Target sequence, a protein with an enhanced intracellular survival domain from Cohnella: MSRIVDVERFIEPYSFAASEREDVLAIRVEDERADWNDGWFRLTIPANGRSALVERTEMAAPGIPSAACDIQTWTAMLAGGRRPAAFASVGRLKAEEEALAIMERRIPRGPTYLADFF

Starting nanobody (VHH) sequence: QVQLQESGGGLVQAGGSLRLSCAASGYTSDIYAMAWYRQAPGKEREFVAAISSDGSTEYADSVKGRFTISRDNAKNTVYLQMNSLKPEDTAVYYCAALVDERLQLRWYWGQGTQVTVSS

Structure prediction before any mutation:
């Protein structure tokens, strides 16, 4: 079963969907096997979706939308094509409303799903 | 509705100690994390310390080694032990909690407690 080996290195080349403005969110990733993945990260996604910055950070802060999930859920959303809202509905992704909205907007949909929209 | 109540603030001489408490009530879900923030007059609110449900702790550099955050899970209460207090620690201290509420996360804030450190 696939899993992201390094959250920071994976995000560096990742192309997020474009948006009208920059988004910032805090994500707690739980990884029992890899200490470097286990913690809080602040993710800054530029409007164009490229060169996103992820940095290990202190605890989530009020005013920055927050979410939490394990590394398997994180992998399934970013690399596996599964939607954040589906995981939120079953409690595998815990998120503030704004954080969930950012994730749904910025994580690219799979080719089949995009074809259905256009 | 979750409510947070801070207590333990007051006036103390530099070098002294205080212990703040924050009790959470009125909720039916797990508290994912609890934190202390502070705001001095004319300044932005700043992070002080946090503790996650797994016991992990984080501290601002300005308080590391002097402050200790701890949690009593049975009471849903977080404590901030503040030692070697300095006049620069004078602020209103706020408790914050990130609560898992019906499969969503929400931040809740207390009303704040004043800490004043005199020279």

The site is mostly loop, spanning target Glu58 to Pro62 and Lys94 to Glu96, with Glu97 on a helix and Arg28, Trp40 and Ser66 to Ala68 on strands. Numbering runs sequentially along each chain and follows no antibody scheme. All structures and shifts in binding here are computed, and none has been checked by measurement.

At the start, binder Leu105 in CDR3 nestles against target Ala67 and Lys94 to Glu96, its backbone hydrogen bonding to that of Ala95. Binder Trp107 covers target Ala60 to Pro62, and framework residues Tyr37 and Trp109 join it around the proline. Binder Tyr32 meets target Ala68, and binder Ala50 meets target Met59. The binder's Asp100 and Gln104 make polar contacts with target Lys94 and Glu97, respectively.

Is Q104K worth making in the binder?

Prediction: Not for binding, which is expected to stay about the same. In CDR3, the hydrogen bond from Gln104 to target Glu97 becomes a salt bridge from lysine. Pairing charges costs them some contact with water, which may cancel the benefit. The starting design remains the running best.

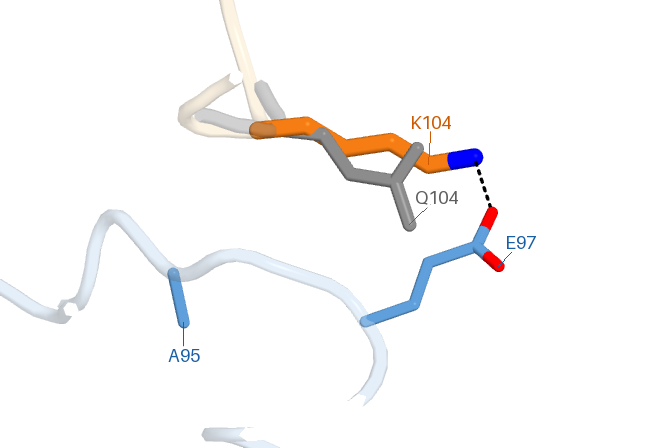
Q104K beside target Ala95 and Glu97, with the old side chain gray, the new one orange and target residues blue. These views use one predicted model apiece and draw its polar contacts as dashes; a bond that most other predictions lack is treated as absent in the text.

Can I order S56A/D100Y without worrying about losing binding?

Prediction: Yes, binding should improve. In CDR2, Ala56 rests against target Glu58, where serine had no lasting contact. In CDR3, Tyr100 gives up aspartate's salt bridge but still lies against target Lys94, plausibly because a ring suits lysine's long carbon chain. Binder Tyr32 gains a hydrogen bond to that lysine, while binder Gln104 loses its bond to target Glu97. Neither change can be credited alone, and both enter the running best.

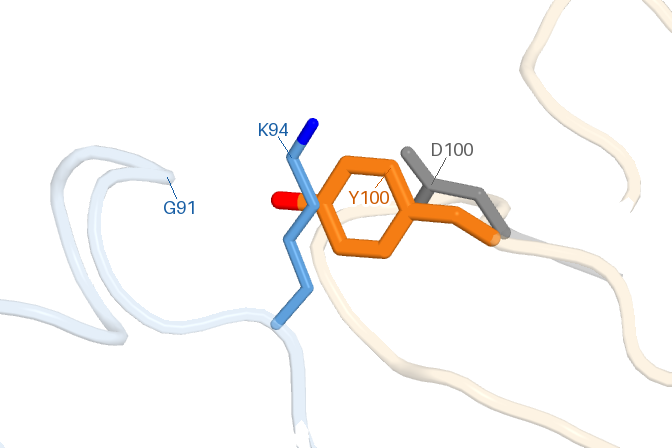
D100Y beside target Gly91 and Lys94.

True or false: A56H strengthens binding to the target?

Prediction: False; modelled binding is essentially unchanged. Histidine leans on target Glu58 as alanine does, so the larger side chain seems to find nothing extra to hold. Ala56 stays.

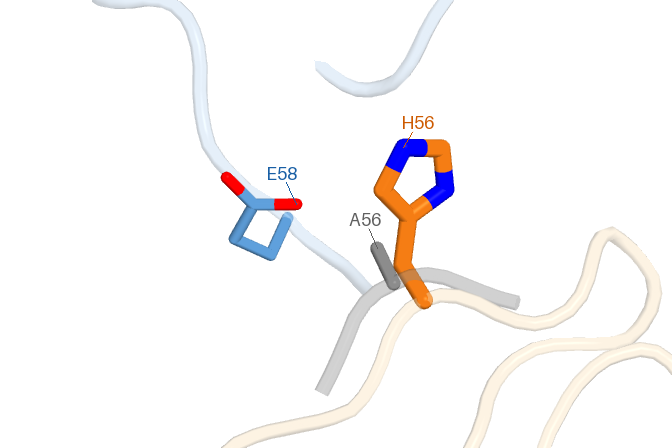
A56H next to target Glu58.

Would Y100H be worth a try?

Prediction: Probably not; binding is predicted to fall sharply. Tyr100 lies against target Lys94, but the histidine candidate cannot be placed reliably, so its contacts are unknown. A smaller, more polar ring may cover the lysine less well. Tyr100 is kept.

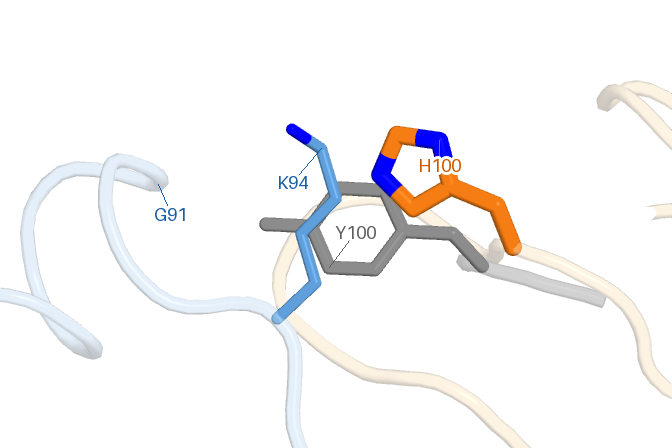
Y100H with target Gly91 and Lys94.

Can I make Y32K and count on keeping binding?

Prediction: No, binding likely drops. In CDR1, Tyr32 touches target Trp40 and Ala68 and hydrogen bonds to Lys94. Its replacement touches only target Lys94, bringing like charges together. That and the lost aromatic packing probably outweigh a new contact between binder Glu58 and target Glu58. The running best stands.

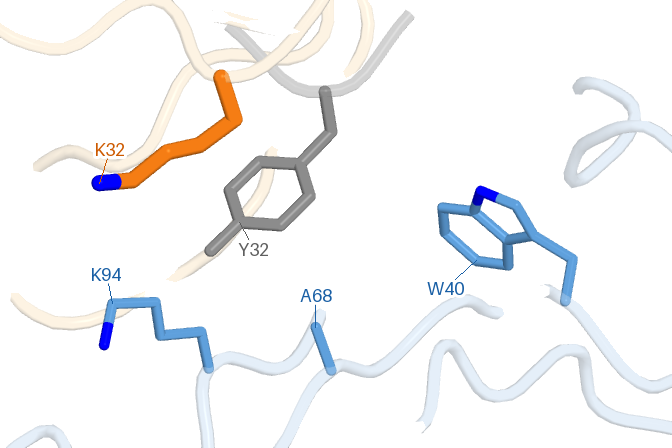
Y32K among target Trp40, Ala68 and Lys94.

True or false: Y32R/A50I makes the binder hold more tightly?

Prediction: False; computed binding gets weaker. In the running best, Tyr32 reaches target Trp40, Ala68 and Lys94, and Ala50 in CDR2 touches target Met59. This candidate has no dependable placement to compare. Losing the ring or crowding the methionine could each matter, and neither change is kept.

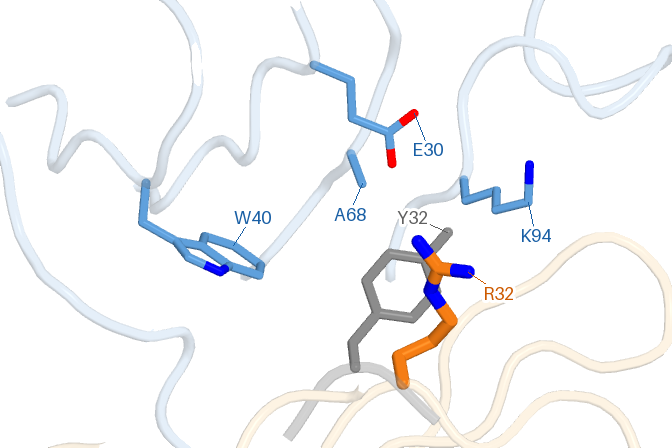
Y32R with target Glu30, Trp40, Ala68 and Lys94.

How about A33V: is it worth it?

Prediction: Probably, yes. A gain in binding is predicted. Ala33 in CDR1 only grazes target Met59, whereas valine settles against it. The branched, nonpolar side chain appears to fill space beside the flexible methionine. This is the sole change, so Val33 earns the credit and joins the running best.

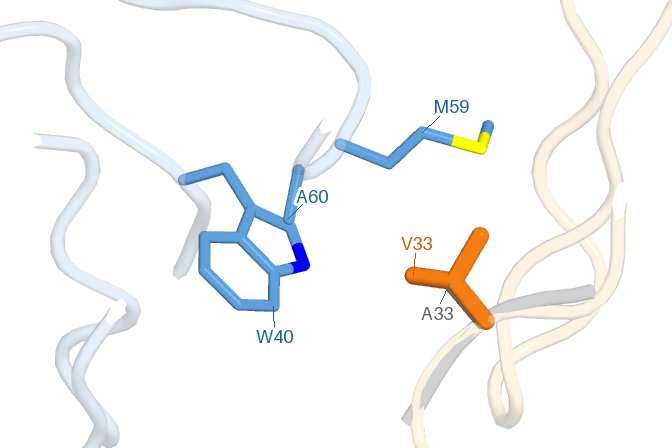
A33V near target Trp40, Met59 and Ala60.

Is Y100E/Q104R/L105I safe to order, as far as binding goes?

Prediction: Yes, binding should hold steady. In CDR3, Glu100 restores a salt bridge to target Lys94, and Arg104, like the glutamine before it, only brushes the target. Ile105 reaches target Ser66 but loses Glu96 and the backbone bond to Ala95. Among other shifts, binder Tyr32 loses its hydrogen bond to target Lys94, while binder Glu101 gains a backbone hydrogen bond with that lysine. Gains and losses may balance, and the running best stays.

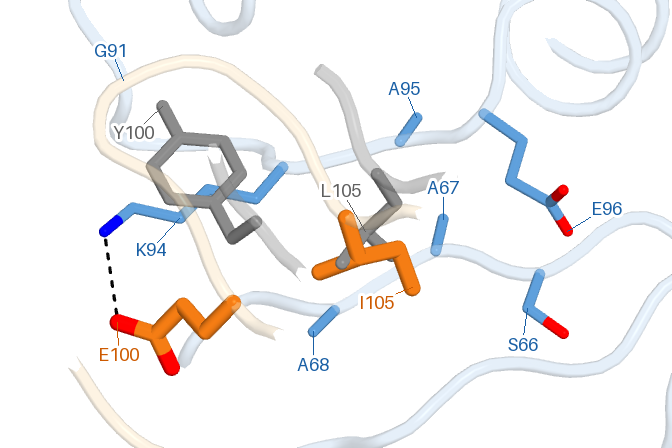
L105I and Y100E with target Ser66, Ala67, Lys94, Ala95 and Glu96.

True or false: R102G improves binding?

Prediction: False; little difference is expected. Neither arginine nor glycine at this CDR3 position keeps hold of the target, so the long side chain seems dispensable. Binder Leu98 picks up a contact with target Trp40 without evident benefit, and the candidate is set aside.

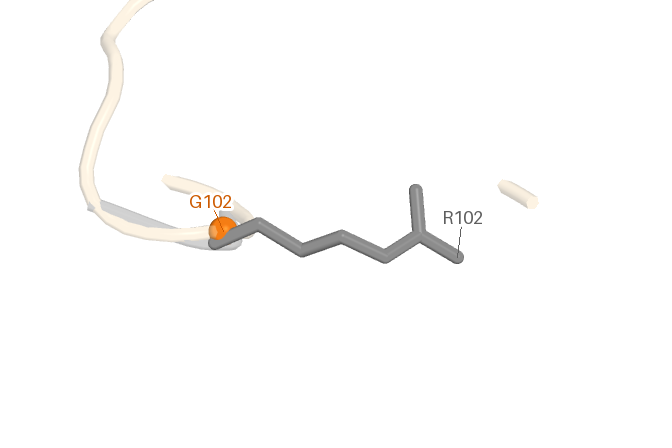
R102G, with no target residue near enough to draw.

Suppose I am considering V33G/Q104R. Is it worthwhile?

Prediction: Probably not; binding is predicted to fall. Glycine removes the packing of Val33 against target Met59 and may loosen CDR1. Arg104 forms a salt bridge with target Glu97, and binder Glu58 moves against the methionine, but these apparently do not compensate. The earlier gain from valine makes its loss the likelier cause. Neither change is kept.

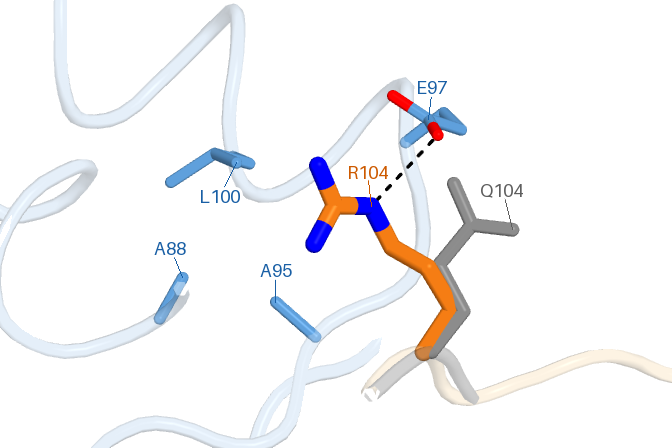
Q104R with target Ala88, Ala95, Glu97 and Leu100.

Can I order T57V/E101D/R102G without putting binding at risk?

Prediction: Yes, binding is expected to improve. Val57 in CDR2 only skims target Met59, much as threonine did, and CDR3 positions 101 and 102 make no lasting contact before or after. Their own contacts therefore do not explain the gain. Elsewhere, binder Ala56 meets target Glu58 and binder Leu98 shifts from target Glu96 to Trp40, while binder Tyr32 loses its hydrogen bond and Ala50 its packing. The loops may be settling differently. All three changes enter the running best.

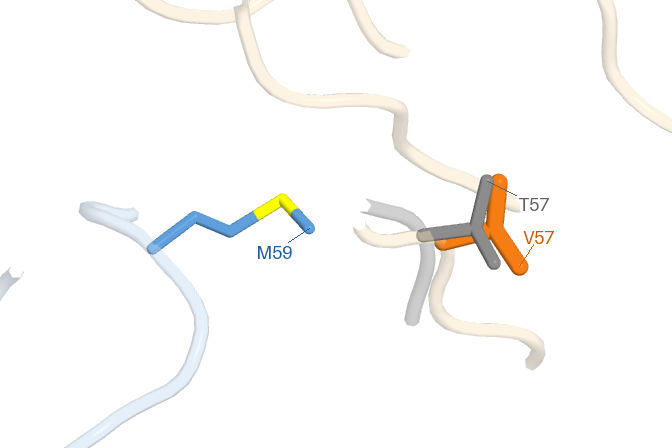
T57V beside target Met59.

True or false: Y100K strengthens the interaction?

Prediction: False; modelled binding gets much weaker. Lys100 still touches target Lys94, but puts a positive charge where a neutral ring was. The salt bridge from binder Asp30 to that target lysine disappears, as do the contacts of binder Ala56 with target Glu58 and binder Leu105 with target Glu96. Repulsion may be unsettling the wider interface. Tyr100 remains.

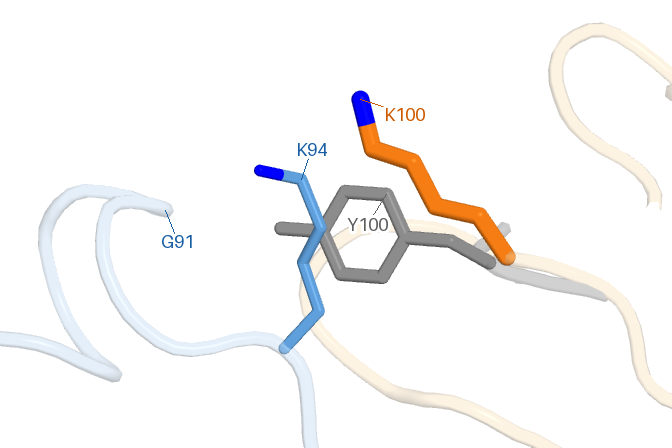
Y100K next to target Gly91 and Lys94.

Is there anything to gain from E58V in the binder?

Prediction: Not for binding; no real change is expected. This CDR2 residue trades its contact with target Met59 for one with target Glu58, which binder Ala56 releases. Binder Ala50 returns to the methionine, and binder Tyr32 reaches target Arg28. It looks like an even exchange, and the binder keeps Glu58.

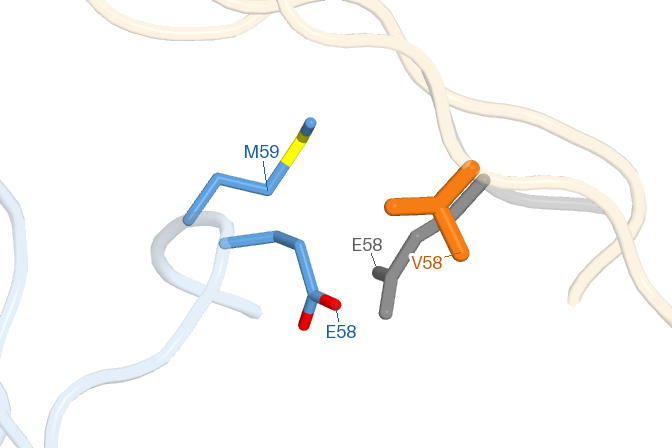
Binder change E58V beside target Glu58 and Met59.

Could I order E58L/L98F/W107Q and expect binding to hold?

Prediction: No, a steep drop is predicted. The original residues contact target Met59, Trp40 and the Ala60 to Pro62 stretch, respectively, and the candidate finds no trustworthy position on the target. Glutamine cannot offer proline the broad face of tryptophan, which makes W107Q a suspect, though its effect is not isolated. All three are dropped.

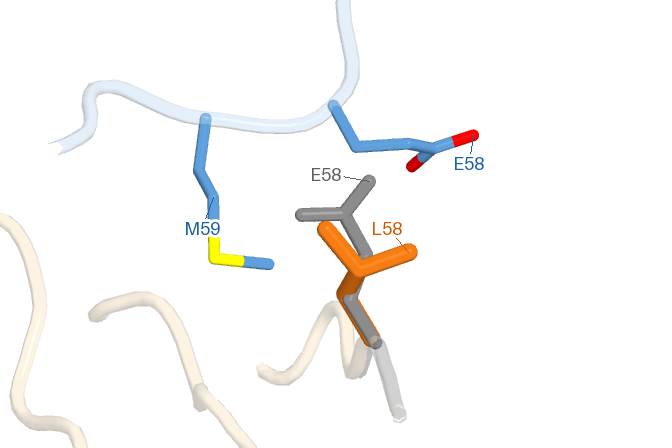
E58L, overlaid on the earlier design's pose, with target Glu58 and Met59.

True or false: A56S/V57T/Y100L gives stronger binding?

Prediction: False; binding is computed to weaken. Ser56 only grazes target Glu58, where alanine sat against it, and position 57 stays peripheral. Leu100 still meets target Lys94, but binder Asp30 loses its salt bridge there and binder Leu105 leaves target Ser66. Leucine may be a poor substitute for the ring, though the CDR2 reversions could also contribute. The running best is unchanged.

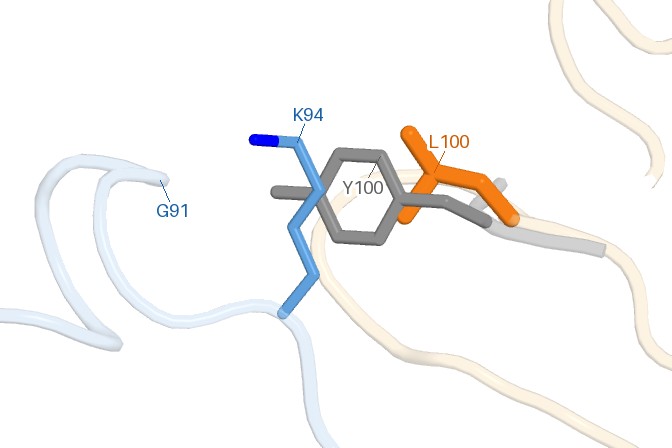
Y100L with target Gly91 and Lys94.

Would D54Y/R106L be worth adding?

Prediction: Probably not; a large loss of binding is expected. Asp54 in CDR2 forms a salt bridge with target Arg28, which tyrosine replaces with packing against target Arg28 and Trp40. In CDR3, Leu106 loses arginine's faint contact with target Glu96. Binder Ala56 also leaves target Glu58, while binder Ala50 regains target Met59. Both changes remove a charge near an opposite one, which may explain the loss. Neither is kept.

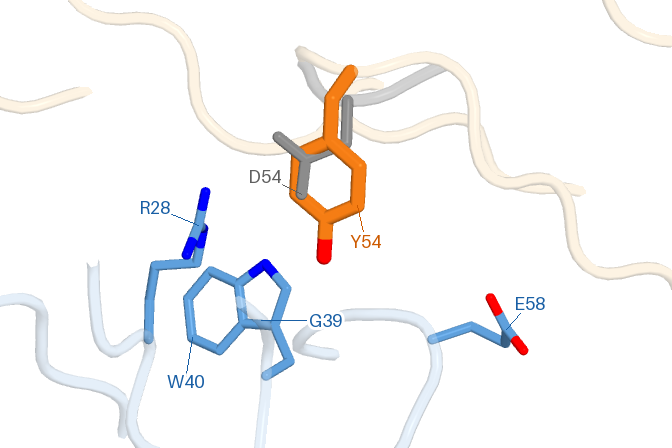
D54Y among target Arg28, Gly39, Trp40 and Glu58.

The best design overall carries A33V/S56A/T57V/D100Y/E101D/R102G. Its interface is modelled with confidence, and it is predicted to bind far better than the start.

Its sequence: QVQLQESGGGLVQAGGSLRLSCAASGYTSDIYVMAWYRQAPGKEREFVAAISSDGAVEYADSVKGRFTISRDNAKNTVYLQMNSLKPEDTAVYYCAALVYDGLQLRWYWGQGTQVTVSS

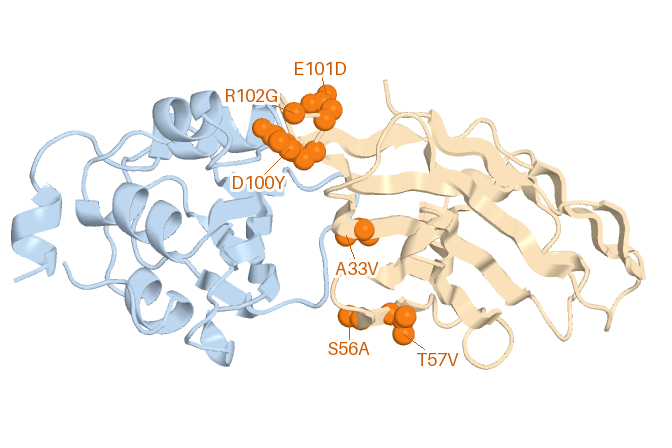
The whole final complex, with the target pale blue, the binder pale orange and side chains that differ from the start as orange spheres.

The predictions favor a binder that covers this target's loops with nonpolar and aromatic side chains. The clearest gain is a small branched residue, Val33, against target Met59. They also favor binder Tyr32 against target Trp40 and Ala68, and binder Tyr100 along target Lys94, although glutamate at 100 is tolerated alongside other changes. The best design retains Leu105, with its backbone bond to target Ala95, and the aromatic group of Tyr37, Trp107 and Trp109 around target Pro62. Its acidic Asp30 and Asp54 pair with target Lys94 and Arg28, respectively.

Binder positions 56, 58, 102 and 104 each accept a substitution with little predicted effect, and a new salt bridge is no guarantee of a gain. The predictions argue against lysine at binder positions 32 or 100, close to target Lys94, and against histidine at 100. Less directly, because those changes come in combinations, they discourage stripping the side chain from Val33 or replacing Asp54 or Trp107.